The target is an HPt (histidine phosphotransfer) domain-containing protein from Anaerolinea, possibly just one domain of it. The site is a helical surface, and the binder is a nanobody, numbered sequentially along its chain. No experiment stands behind these structures or binding outcomes; all are predictions.

Target sequence: MINPEPLDKLRKFFGAEGESFVREVVTRYLQGVEGMLTDLERFLQQQDTVQFARVAHTLKGNSASVGAEEVSSLAAELEMMGRNGDLSGAPEKILLLRNAFSIAKNELEQMLRGKAP

Starting nanobody: EVQLVESGGGLVQPGGSLRLSCTASGMLGLVYAMGWYRQAPGNQRELAATITIFGKTRYADSVKGRFTISRDKNTVYLQMNSLKPEDTAVYYCHLFKSSDSGKLEDYWGQGTQVTVSS

The two are predicted to dock like this:
Amino acid sequence: MINPEPLDKLRKFFGAEGESFVREVVTRYLQGVEGMLTDLERFLQQQDTVQFARVAHTLKGNSASVGAEEVSSLAAELEMMGRNGDLSGAPEKILLLRNAFSIAKNELEQMLRGKAP
Amino acid sequence: EVQLVESGGGLVQPGGSLRLSCTASGMLGLVYAMGWYRQAPGNQRELAATITIFGKTRYADSVKGRFTISRDKNTVYLQMNSLKPEDTAVYYCHLFKSSDSGKLEDYWGQGTQVTVSS
Repeated sequence: MINPEPLDKLRKFFGAEGESFVREVVTRYLQGVEGMLTDLERFLQQQDTVQFARVAHTLKGNSASVGAEEVSSLAAELEMMGRNGDLSGAPEKILLLRNAFSIAKNELEQMLRGKAP
Repeated sequence: EVQLVESGGGLVQPGGSLRLSCTASGMLGLVYAMGWYRQAPGNQRELAATITIFGKTRYADSVKGRFTISRDKNTVYLQMNSLKPEDTAVYYCHLFKSSDSGKLEDYWGQGTQVTVSS
């Protein structure tokens, strides 16, 4: 589920431009997640734990910024796997993250459609 | 830690120009906007110019047409033309970002003095 608080605060910060700014943030997030997941899978295959952790960290922060808390939590776990140098649990965790993202994506896309001009 | 490094201030005659720069470094995460605020002696800090990650700019009425803000990645520039004594102030770089937990954060530079005097 999407926590509305981060986007609500961002909307308020930009005042009259808030709705358009939030819509752009959400749109850019949705466009970027699949590429980050592809990168995680590539770095997993390469056993590049440093780059794996970097991508997971970005995914964690970007997901939190749009209120996608389950995606962010799973990304945080992946980040720690990379930092600890042990990716043995990463394939299952990536699958869980893809499922969580599918749910978040549907909710965010409904938000974009329900607020179209 | 986020660090903002400002440069470009100084003393200039009325009608002159200055270009300020500010580079953000450290654990930046998602930067939403950068900009410049200014504070003259005896006054409150006020917005001079801001630019968002998507390129949208906003200016104080008092500087419109004379100041131009621009951004290159994590560096923001303020081109200040046709400077007036009223522009004399300490100019502070401002960064607005999201933390890695989604909290909104503001960061401020140390300030750079701009003095417009004969």

Each variant is compared with the parent sequence, the best design up to that point. Mutations are always in the nanobody, and the residues they contact belong to the target.

With Phe96Tyr and Gly102Gln, is predicted binding tightened or loosened? Greatly loosened, by the look of it. In CDR3, Phe96 packs against Leu10, Phe13 and Phe14, while Gly102 only grazes Pro6, Ala64 and Ser65. The variant has no reliable pose. A hydroxyl may suit that oily patch poorly, or glutamine may crowd the loop.

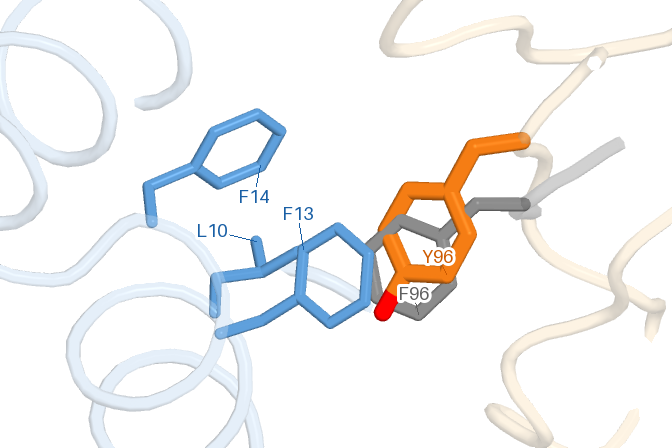
Phe96Tyr beside target Leu10, Phe13 and Phe14, with the old side chain gray, the new one orange and the target's residues blue. Dashes in these pictures mark polar contacts in a single prediction; only those that persist from model to model count as bonds in the text.

Claim: the Lys56Leu, Leu104Asp variant is predicted to bind better than the parent sequence. Agree or disagree? Disagree; it is expected to bind far worse. Lys56 in CDR2 forms a salt bridge with Glu17, and Leu104 in CDR3 rests against Lys9 and Leu10. Removing a charge pair and putting a charge beside Leu10 could each hurt, and no dependable complex emerges.

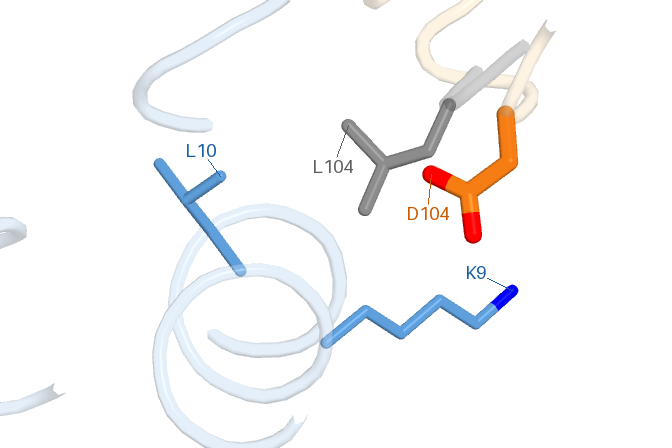
Leu104Asp laid onto the earlier design's pose, near target Lys9 and Leu10.

Tighter or looser predicted binding after Phe54Pro and Phe96Tyr? Much looser. The ring of Phe54, in CDR2, lies across Phe21, Glu24, Val25 and Arg28, a span that proline is unlikely to cover. Tyr96 is also present again, so the uncertain docking cannot be pinned on either.

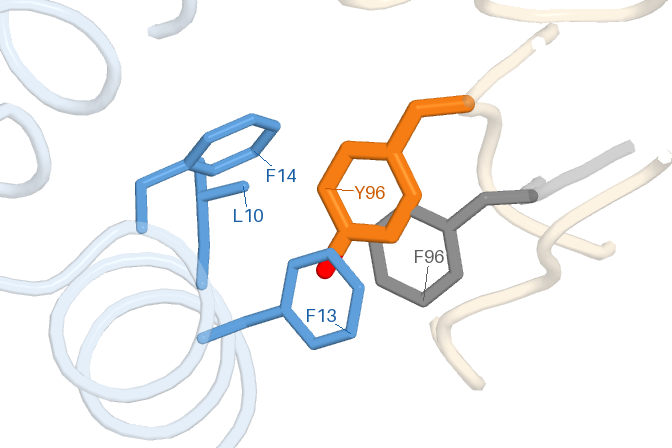
Phe96Tyr with target Leu10, Phe13 and Phe14.

If Asp100Leu and Leu104Asp were made, would modelled binding suffer? Yes, severely. Asp100 in CDR3 lies against Lys60, so leucine removes a negative charge beside a positive one, while Asp104 again replaces a hydrophobic contact. Either could explain why the variant finds no convincing pose.

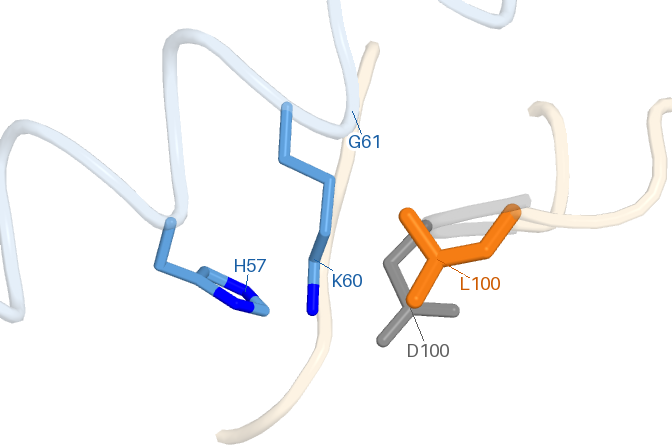
Asp100Leu near target His57, Lys60 and Gly61.

With Tyr32Phe and Asp100Glu, does the predicted grip tighten or loosen? It loosens sharply. Phe32 in CDR1 keeps the tyrosine's contacts with Leu10 and Phe21. Glu100 reaches His57 and forms a salt bridge with Lys60, and the nanobody's Ser98 gains a hydrogen bond to Ser65. These apparently favorable contacts do not explain the decline.

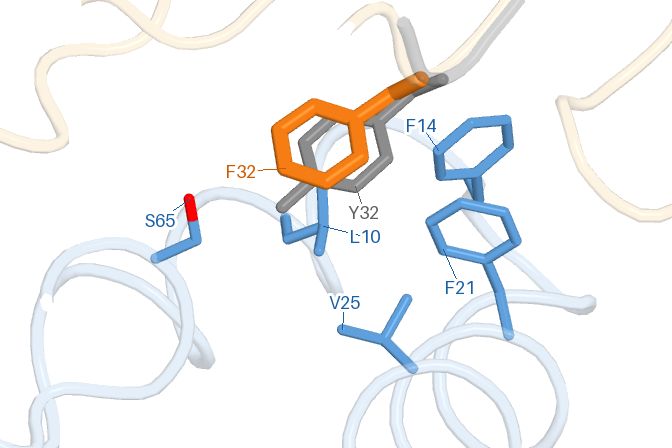
Tyr32Phe among target Leu10, Phe14, Phe21, Val25 and Ser65.

Claim: Leu30Met with Phe96Leu improves on the parent sequence. Agree or disagree? Agree, it is predicted to bind better. Leu96 keeps Phe13 and Phe14 but gives up Leu10. Met30 in CDR1 only brushes Asn62, where leucine also brushed Ser65. Elsewhere, Tyr32 gains Val25 and Leu104 trades Lys9 for Phe13, while Ile53 leaves Phe21 and Lys56 retains only its salt bridge with Glu17. A smaller residue at 96 may let the hydrophobic surfaces settle together, though neither mutation is tested alone. Both carry forward into the new parent sequence.

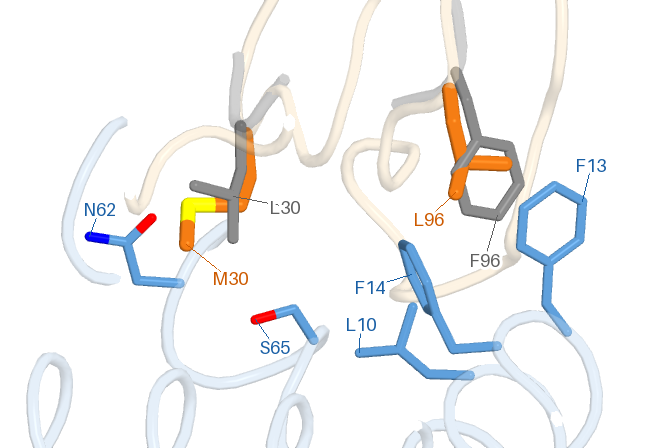
Phe96Leu and Leu30Met with target Leu10, Phe13, Phe14, Asn62 and Ser65.

Is binding computed to be tighter or looser after Met30Leu and Phe54Gly? Far looser, with no trustworthy pose. The first mutation restores the starting residue at a marginal contact near Asn62. The second strips away the whole side chain covering Phe21, Glu24, Val25 and Arg28, making it the likelier cause.

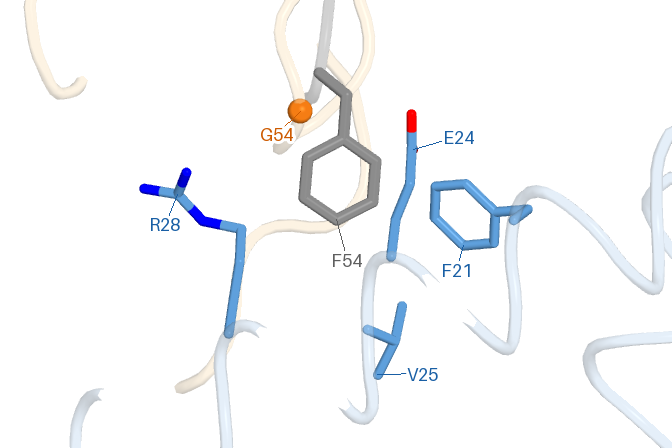
Phe54Gly opposite target Phe21, Glu24, Val25 and Arg28.

If Met30His and Lys56Arg were made, would predicted binding suffer? Yes, it would. His30 does more than methionine, packing against Gly61 and Asn62 and hydrogen bonding to the latter. Arg56, however, exchanges the Glu17 salt bridge for a hydrogen bond to Ser20. The lost charge pair may outweigh the gains.

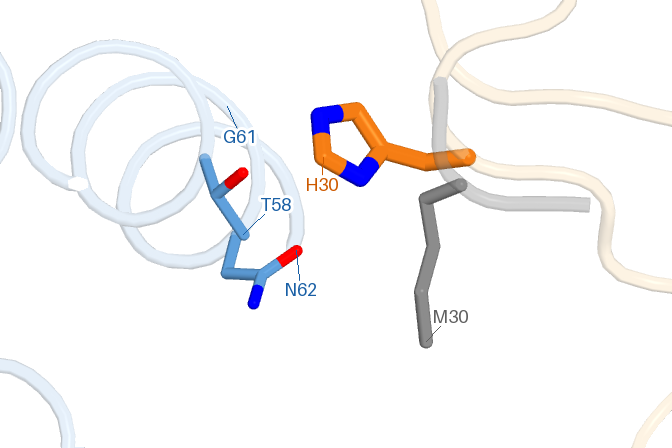
Met30His beside target Thr58, Gly61 and Asn62.

With Phe54Leu and Asp100Glu, is modelled binding tightened or loosened? Loosened a great deal, it seems. Leu54 holds Phe21 and Glu24 but loses Val25 and Arg28. The neighboring Ile53 picks up Phe21 and Arg28, including a backbone hydrogen bond to the arginine. Glu100 packs against and hydrogen bonds to His57, which aspartate only skimmed. Leucine may be too small to replace the ring, but Glu100 has also appeared in an earlier setback.

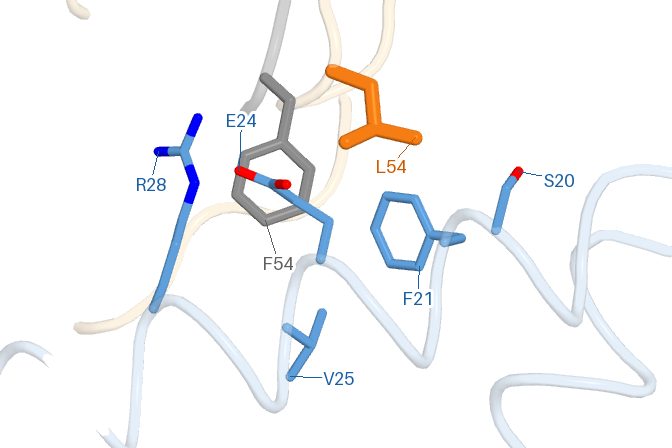
Phe54Leu with target Ser20, Phe21, Glu24, Val25 and Arg28.

Claim: the Thr52Val, Gly102Trp variant is a better binder in the prediction. Agree or disagree? Disagree; it comes out far worse and cannot be placed reliably. Thr52 in CDR2 touches Phe14 and Phe21, and valine keeps its shape but lacks its hydroxyl. Tryptophan may be too bulky where Gly102 passes Pro6, Ala64 and Ser65.

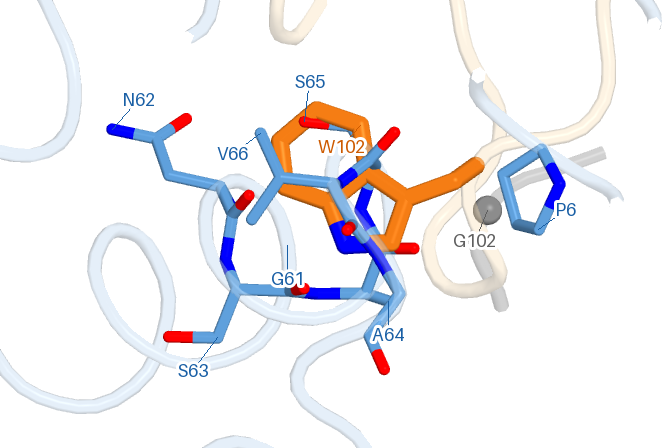
Gly102Trp laid onto the earlier design's pose, near target Pro6, Ala64 and Ser65.

Tighter or looser expected binding after Phe54Ser and Leu104Phe? Much looser, and the docking is unresolved. Small, polar serine probably cannot replace the ring over Phe21 and Val25, while phenylalanine may overfill the space Leu104 occupies against Leu10 and Phe13.

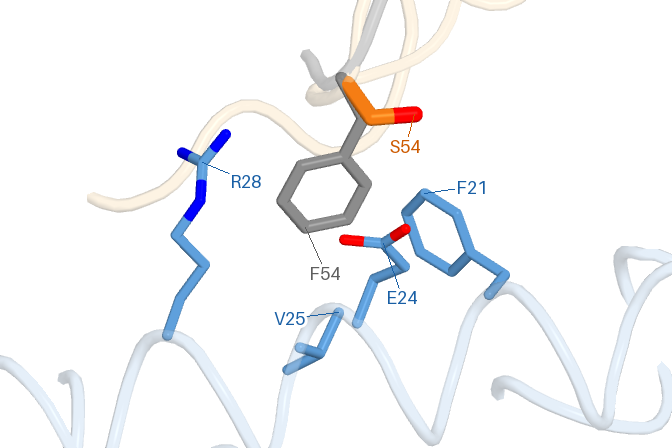
Phe54Ser laid onto the earlier design's pose, facing target Phe21, Glu24, Val25 and Arg28.

If Tyr32Phe and Arg58His were made, would computed binding suffer? Yes, heavily. Phe32 retains Leu10, Phe21 and Val25. His58 in CDR2 grazes Glu17, where arginine had no steady contact, and Met30 settles against Asn62. The contacts leave the drop unexplained, although a second setback with Phe32 suggests that the tyrosine hydroxyl matters.

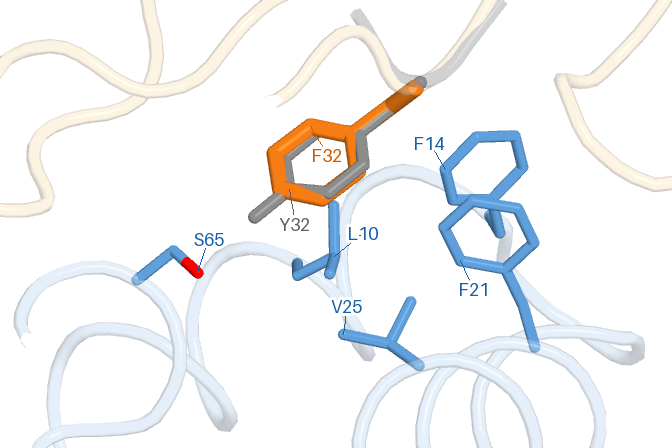
Tyr32Phe surrounded by target Leu10, Phe14, Phe21, Val25 and Ser65.

With Arg58Lys and Leu104Ile, is predicted binding tightened or loosened? Strongly loosened, apparently. Neither arginine nor lysine at 58 engages the target steadily. Ile104 keeps Leu10 but touches Lys9 in place of Phe13. Side-chain shape may therefore matter at 104, though an indirect effect from 58 remains possible.

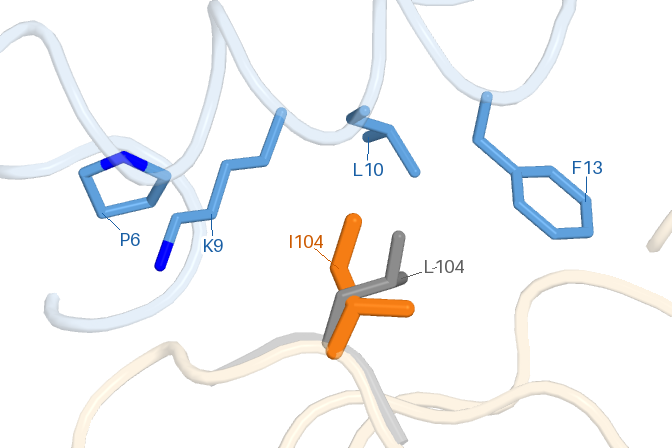
Leu104Ile beside target Pro6, Lys9, Leu10 and Phe13.

Claim: Gly102Pro with Leu104Ser outdoes the parent sequence. Agree or disagree? Disagree; predicted binding is far weaker, and no credible pose appears. Proline restricts the backbone where glycine skirts Ala64 and Ser65, and serine offers little hydrophobic surface to Leu10 and Phe13. Either could unsettle CDR3.

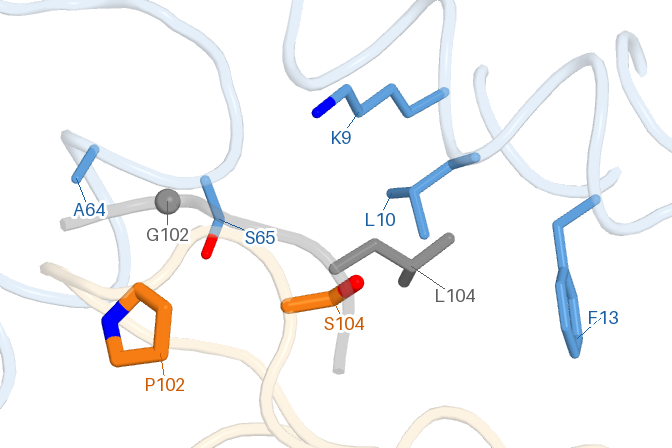
Leu104Ser and Gly102Pro with target Lys9, Leu10, Phe13, Ala64 and Ser65.

Tighter or looser modelled binding after Met27Asn and Thr52Val? Far looser, without a dependable pose. Met27 in CDR1 makes only glancing contact with His57, whereas Thr52 sits against Phe14 and Phe21. Valine should suit those rings, so its second setback hints that the threonine hydroxyl has a role, perhaps in shaping the loop.

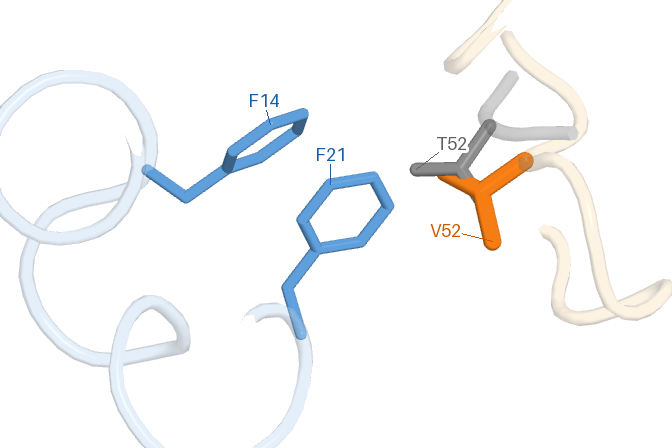
Thr52Val next to target Phe14 and Phe21.

If Lys97Ile and Asp106Glu were made, would predicted binding suffer? No, it would improve. Neither original CDR3 residue contacts the target steadily, and nor does Ile97. Glu106, one carbon longer than aspartate, now packs against Phe13. That reach may extend the interface, or isoleucine may steady the loop; their effects cannot be separated. Both mutations join the parent sequence.

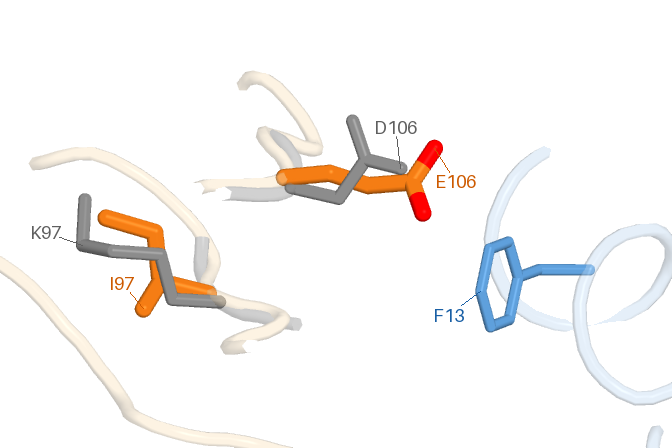
Asp106Glu and Lys97Ile with target Phe13.

With Tyr32Ser and Ser98Arg, is expected binding tightened or loosened? Greatly loosened, by the look of it. Serine removes the ring that meets Leu10, Phe21 and Val25, and arginine may not fit where Ser98, in CDR3, lies against Ser65. The variant's position on the target is uncertain.

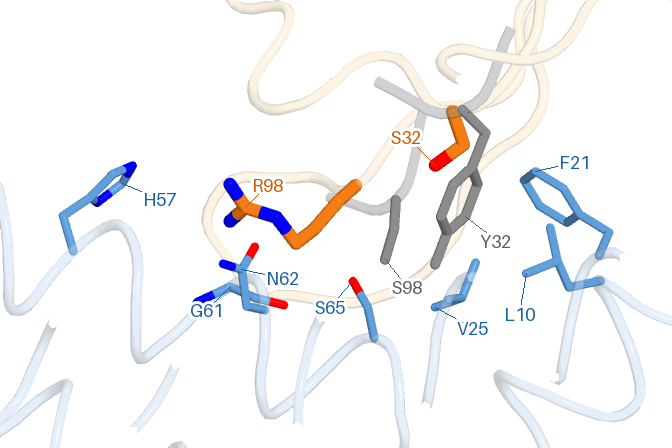
Tyr32Ser and Ser98Arg among target Leu10, Phe21, Val25, His57, Gly61, Asn62 and Ser65.

The best design overall carries Leu30Met, Phe96Leu, Lys97Ile and Asp106Glu. It is predicted to bind far better than the starting nanobody, and its interface is modelled with confidence.

Final nanobody: EVQLVESGGGLVQPGGSLRLSCTASGMLGMVYAMGWYRQAPGNQRELAATITIFGKTRYADSVKGRFTISRDKNTVYLQMNSLKPEDTAVYYCHLLISSDSGKLEEYWGQGTQVTVSS

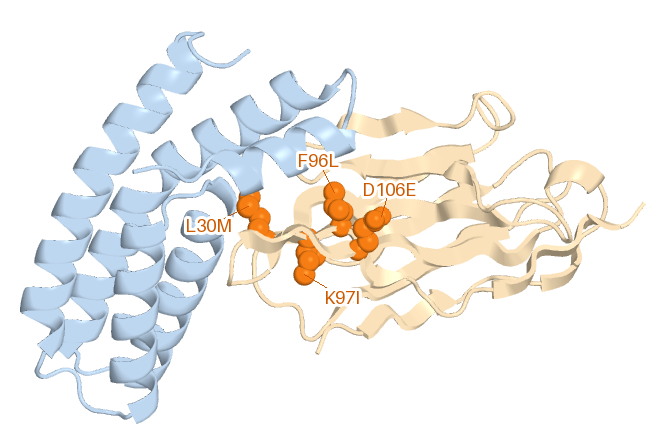
The final complex, with the target pale blue, the nanobody pale orange and side chains that differ from the start as orange spheres.

The predictions favor close coverage of the target's hydrophobic patch of Leu10, Phe13, Phe14, Phe21 and Val25. On the nanobody, that means aromatic Tyr32 and Phe54, compact Thr52, and aliphatic leucines at 96 and 104, with Glu106 reaching Phe13. Around this core, they favor Lys56 paired with target Glu17, Asp100 paired with target Lys60, and small residues at 98 and 102 near target Ser65.

The predictions argue against shrinking the rings at 32 and 54, dropping the hydroxyls at 32 and 52, adding one at 96, replacing Leu104 or Gly102, and breaking the Glu17 salt bridge. Because every variant changes two residues, each preference is an inference. Even conservative swaps deserve caution here, and extra contacts do not guarantee better predicted binding.